Q: The target is a type II toxin-antitoxin system PemK/MazF family toxin from Actinomycetes: MSEKQPRPWQVWWTDFDPQVGHEQAGLRPAVIVSTSFECALPNGLIIVVPCTTTDRELPYQPQLSSLNRTTFAMCDHVKSISQQRLRRPHRARLTPDEINKIKFVLRGIIDIN

The starting minibinder is: GEPKEVEIPPDPDWAQDYNLEFYEVDGKLVAKVTIKDPNLSPEERRLALEEAREYADIIKEIYAEKKAAQ

A: Every structure and outcome here comes from prediction, not measurement.

Q: Would the E61R/E65K variant be a stronger or weaker candidate for binding?

A: Far weaker, the prediction suggests. Both helix glutamates form salt bridges with target R87, and E61 also with R88. The variant has no reliable placement, plausibly because positive charges now face those arginines.

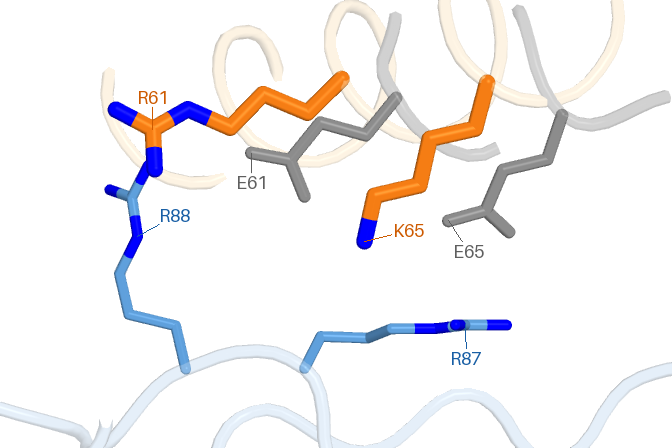
E61R and E65K near target R87 and R88, with old side chains gray, new ones orange and target residues blue. Only one of the repeated predictions is pictured each time, with dashes for its possible hydrogen bonds; the text goes by what most predictions agree on, which may be fewer bonds.

Q: How does I62S look for binding?

A: Poor; predicted binding deteriorates. Isoleucine rests against target D15, whereas the smaller serine makes no lasting contact. Binder E61 also loses its bridge to target R87.

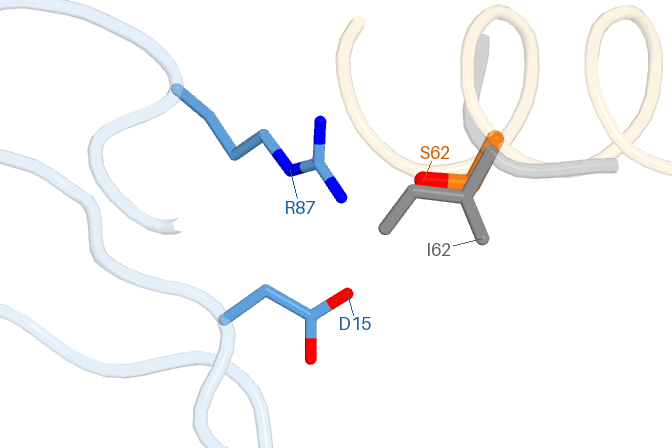
I62S near target D15 and R87.

Q: I'm considering ordering W14A. Does it bind better or worse than the current lead?

A: Worse; modelled binding drops. This loop tryptophan nestles among target residues including W13, R28, P29, T52 and R69. Alanine only grazes target T53, presumably leaving that space unfilled.

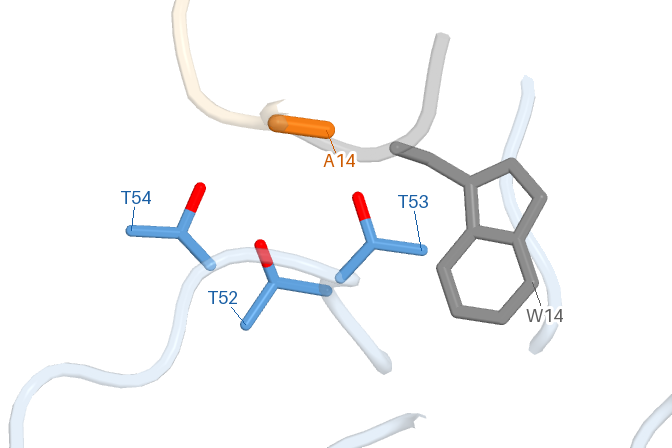
W14A near target T52, T53 and T54, with the old binder overlaid on the new pose.

Q: How does D11L stack up?

A: Far behind in predicted binding. Leucine cannot replace aspartate's salt bridge to target R28, and no dependable pose emerges, suggesting that this pairing anchors the loop.

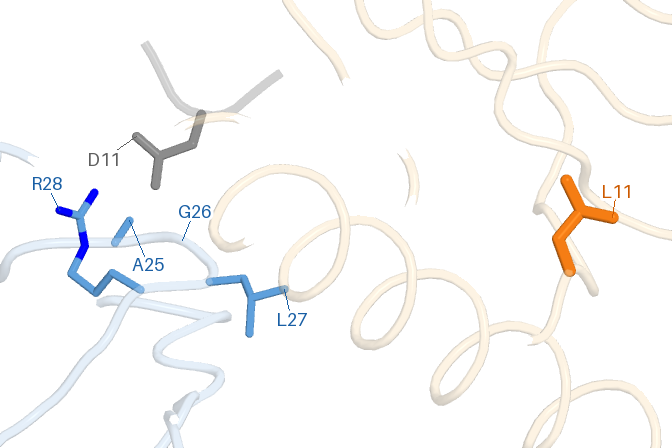
D11L on the earlier pose, near target L27 and R28.

Q: Will the target be bound less tightly after E65L?

A: Yes, according to the prediction. Leucine merely brushes target R87, which loses its bridges to both binder E65 and E61.

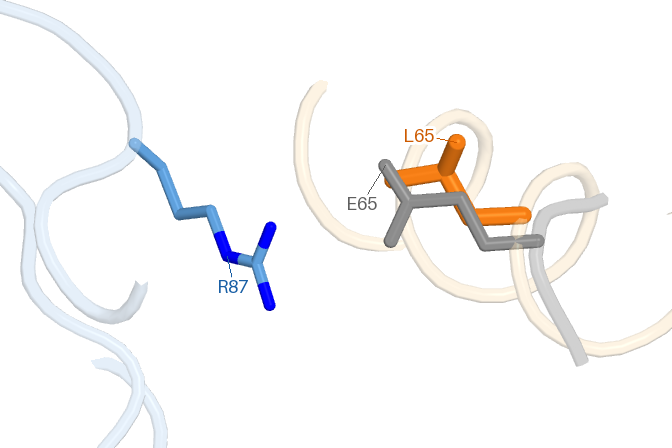
E65L beside target R87.

Q: True or false: E54L with Y55F strengthens binding.

A: False; computed binding gets much weaker. Binder E54 hydrogen-bonds to target W13, while Y55 lies against target W13 and L27. Both mutations remove polar groups and the pose becomes uncertain, but either could be responsible.

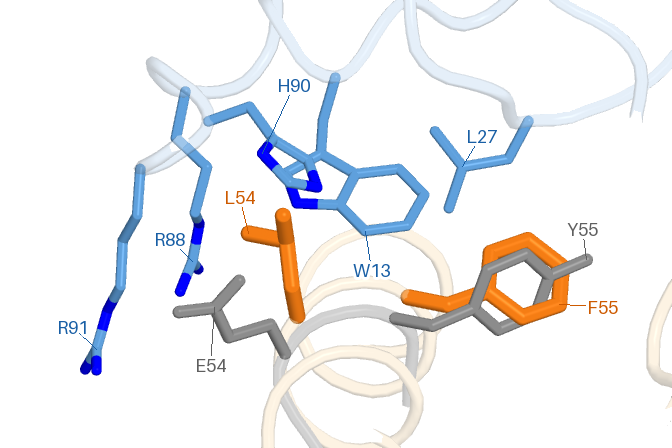
E54L and Y55F on the earlier pose, near target W13 and L27.

Q: Would D11T with I58M make a stronger or weaker candidate?

A: Much weaker in the model, with no trustworthy pose. Threonine removes the charge facing target R28, and methionine reshapes a side chain lodged against target W13, L27, R87 and R88. Their effects cannot be separated.

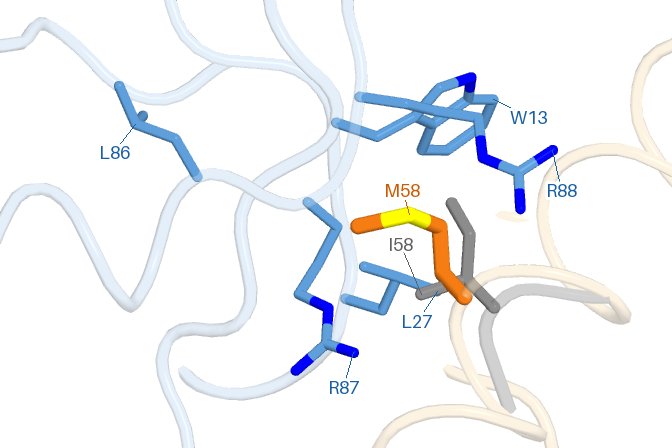
I58M on the earlier pose, near target W13, L27, R87 and R88.

Q: How does D11S with E50A look?

A: Very poor for predicted binding. The acids that pair with target R28 and R91, respectively, disappear, and the binder's placement is unresolved. Both losses may contribute.

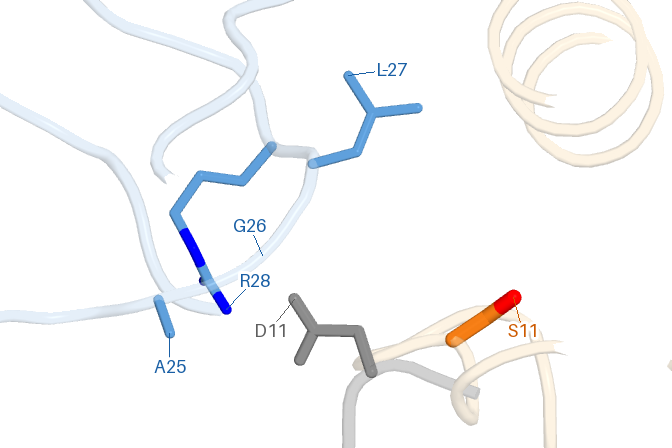
D11S on the earlier pose, near target A25 and R28.

Q: Would L47Q with I58D bind better or worse?

A: Far worse, as modelled, with no convincing pose. Binder L47 touches target N68, and I58 covers target W13 and L27. Burying aspartate there is probably costly, though this round doesn't isolate it.

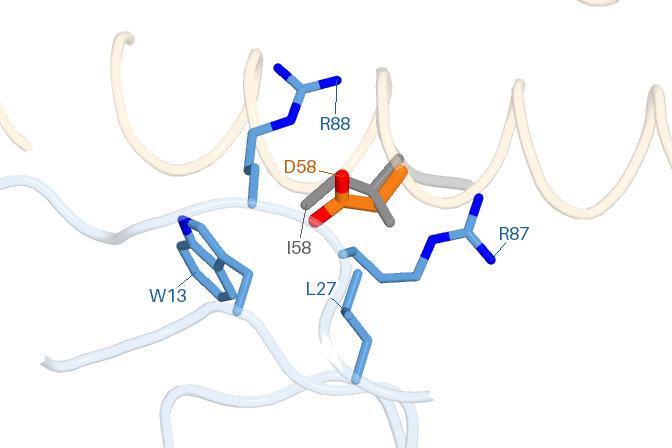
I58D on the earlier pose, near target W13 and L27.

Q: How does P9K compare with the current lead?

A: Ahead in predicted binding, so it is carried forward. Proline makes no stable contact; lysine lies against target Q24 and forms backbone-to-backbone hydrogen bonds with E23 and A25. The backbone NH that proline lacks may explain this. Elsewhere, binder Y55 and I62 gain contacts with target L27 and R87, while L47 loosens from target N68.

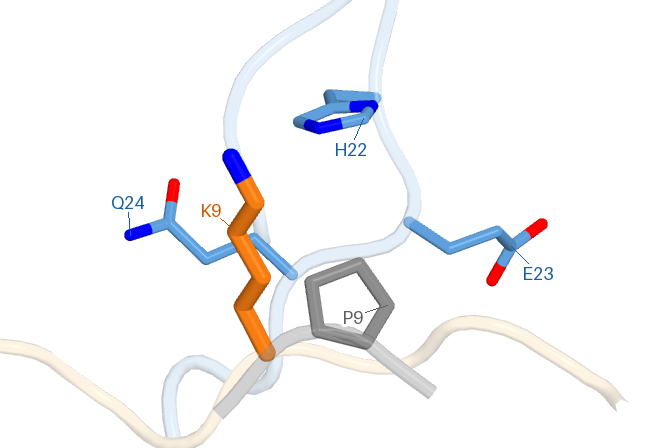
P9K near target H22, E23 and Q24.

Q: Will binding be looser after L47R with E54R?

A: Yes, it is expected to be much looser. Position 47 loses its faint touch on target N68. Position 54, previously against target W13, now puts a positive charge near target R88 and R91, suggesting repulsion.

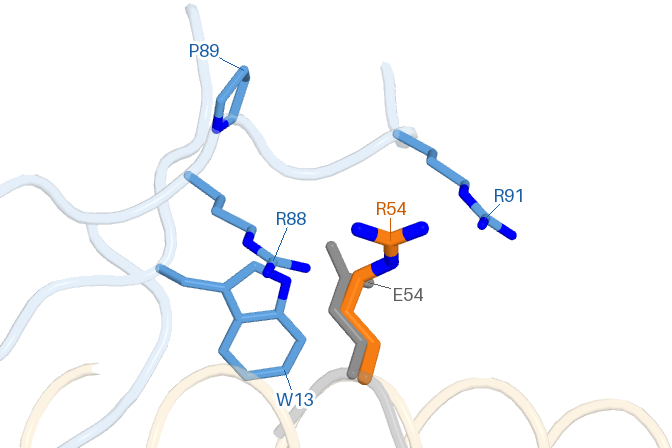
E54R near target W13, R88 and R91.

Q: True or false: A15V strengthens binding.

A: True in the prediction, and it joins the current lead. Alanine skims target R69 and valine has no persistent contact, so the benefit seems indirect. Binder W14 and Q16 gain hydrogen bonds to target T53 and T54, and L47 settles back against target N68.

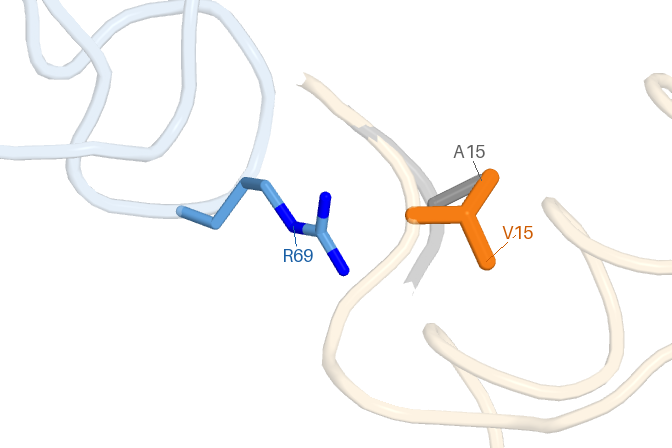
A15V near target R69.

Q: Is D13H with D57E a stronger or weaker candidate?

A: Weaker, by the prediction. Histidine keeps backbone hydrogen bonds with target T52 and T53 but loses salt bridges to R28 and R56. That seems the likelier cause, since either acid at binder position 57 scarcely reaches target R88.

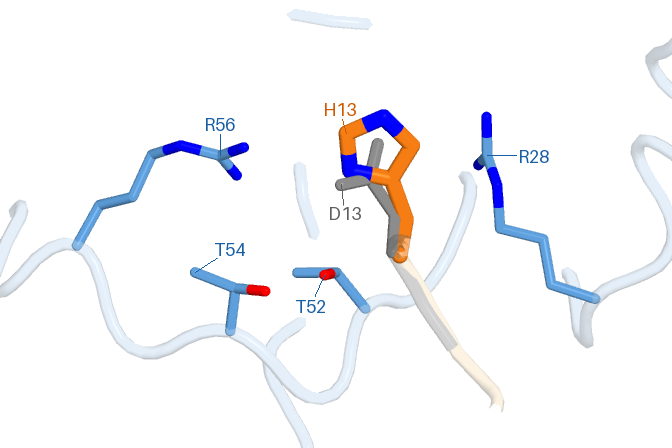
D13H near target R28, T52 and R56.

Q: How does Y18F look?

A: Poor; computed binding declines. Removing the hydroxyl ends only a marginal contact with target R69, which hardly explains the result. Binder K9, L47 and K66 also lose contacts with target Q24, N68 and D17, respectively, although E54 gains a bridge to target R91.

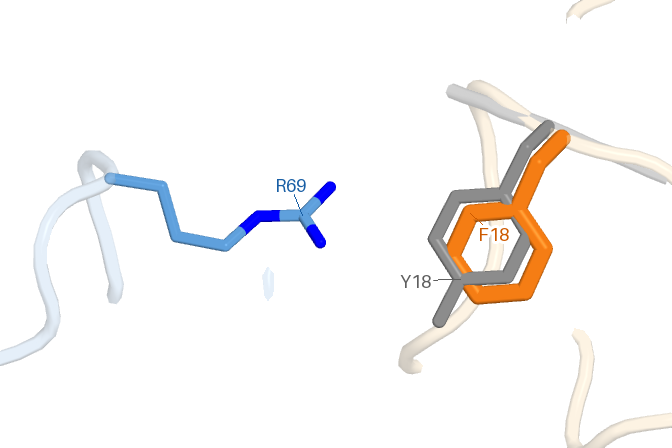
Y18F near target R69.

Q: If I order D17P with V30H, should I expect better or worse binding?

A: Better; predicted binding improves, and both are kept. Proline gives up a salt bridge to target R69, while position 30 has no regular contact before or after. Binder V15 gains backbone hydrogen bonds to target T53 and R69, and D11 leans on target R28, though D13's bridge to R28 and other bonds to T53 go. Proline may reshape the loop, but neither mutation is tested alone.

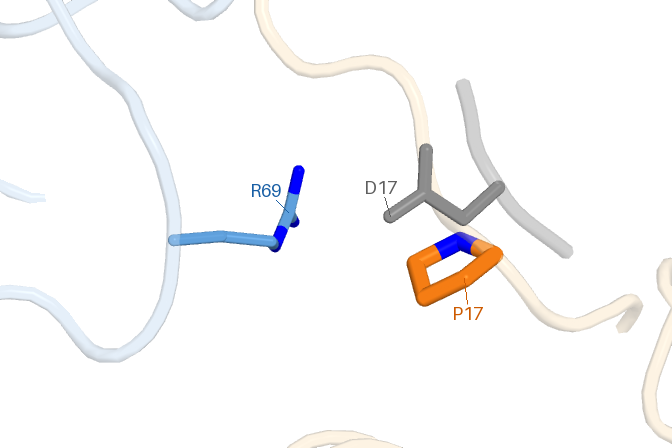
D17P beside target R69.

Q: How does I62D stack up against the current lead?

A: Far behind in modelled binding. Isoleucine sits against target D15 and R87. Aspartate bridges to R87 but approaches the negative D15, so repulsion and lost packing probably outweigh the gain.

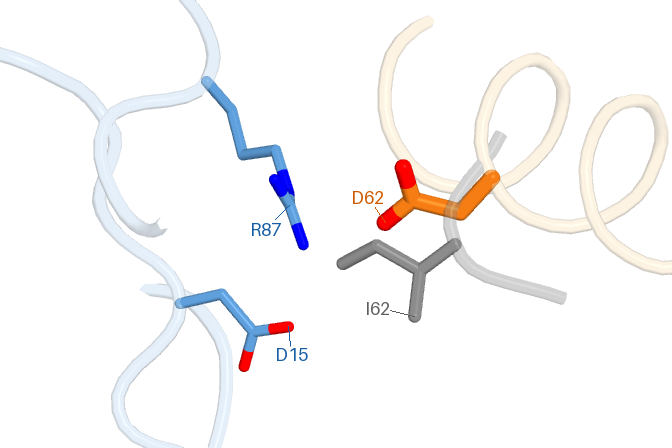
I62D near target D15 and R87.

Q: Will the target be held less tightly after V33I with I59M?

A: No, about equally tightly in the model, so the current lead stays. Position 33 remains without a firm contact, and methionine meets target L27 as isoleucine does. Binder D11 loses its backbone bond to target A25 and its packing against R28, at no evident cost.

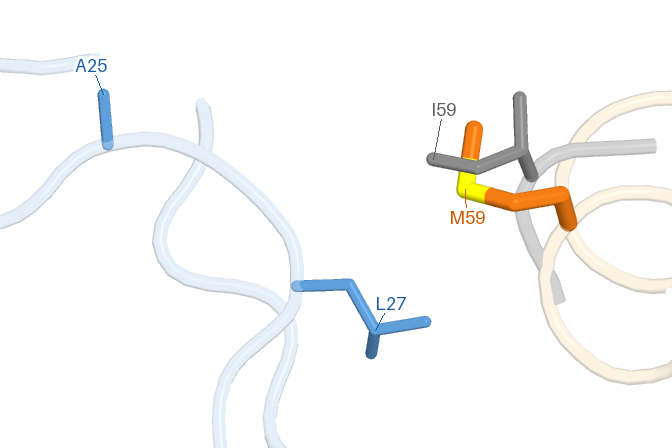
I59M near target A25 and L27.

Q: True or false: E65R strengthens binding.

A: False; predicted binding weakens. A salt bridge with target R87 becomes a meeting of like charges. Binder E54's new bridge to target R91 apparently cannot compensate.

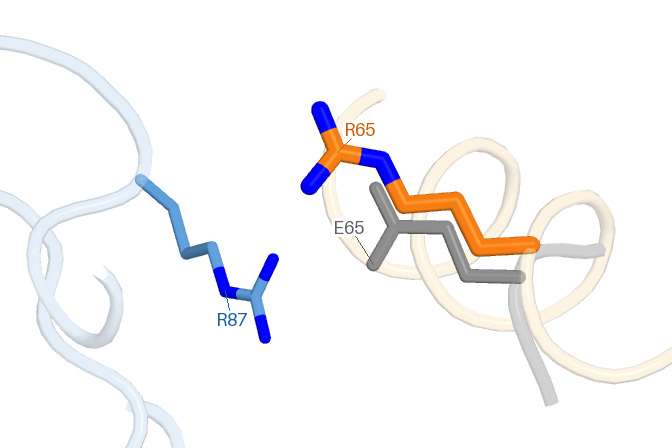
E65R beside target R87.

Q: Would I59M alone be stronger or weaker?

A: Neither; predicted binding seems equivalent, and it isn't kept. Contact with target L27 persists, while binder D11 again loses its backbone bond to target A25.

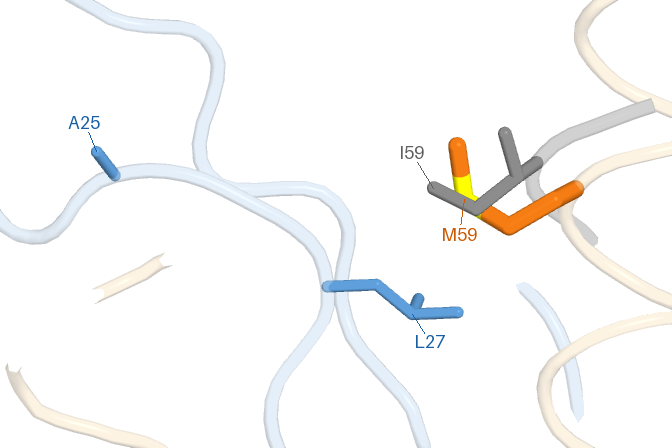
I59M beside target A25 and L27.

Q: Which design comes out best overall?

A: The one carrying P9K, A15V, D17P and V30H, with a confidently modelled interface and far better predicted binding than the start: GEPKEVEIKPDPDWVQPYNLEFYEVDGKLHAKVTIKDPNLSPEERRLALEEAREYADIIKEIYAEKKAAQ

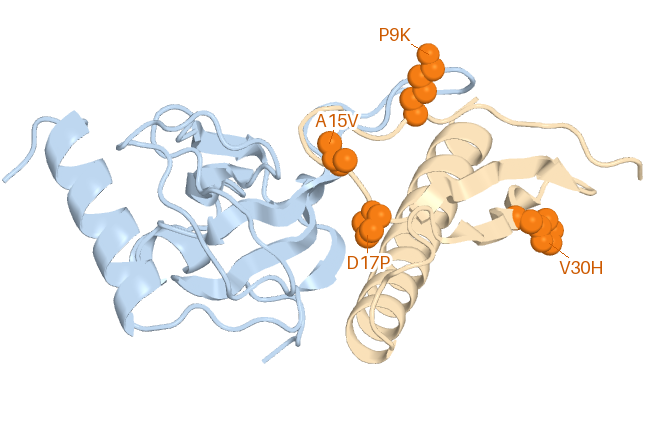
The final complex, with the target pale blue, the binder pale orange and mutated side chains as orange spheres.

Q: What does this target want from a binder?

A: The predictions favor hydrophobic contacts bordered by acids that face the target's arginines. In the binder's loop, that means a large aromatic at W14, with D11 and D13 pairing with target R28 and R56. They also favor a loop whose backbone can hydrogen-bond to target E23, A25, T53 and R69, as it does through K9 and V15.

On the helix, they favor Y55, I58 and I59 over the target's W13 and L27 patch, with methionine tolerated at 59, and a nonpolar I62 beside target D15. Binder E54 stays against target W13, E51 pairs with target R69, and E61 and E65 meet the target's R87 and R88 region.

They disfavor positive charges near those two arginines, serine or aspartate at binder position 62, shrinking W14 to alanine, and removing the acid at position 11 or 65.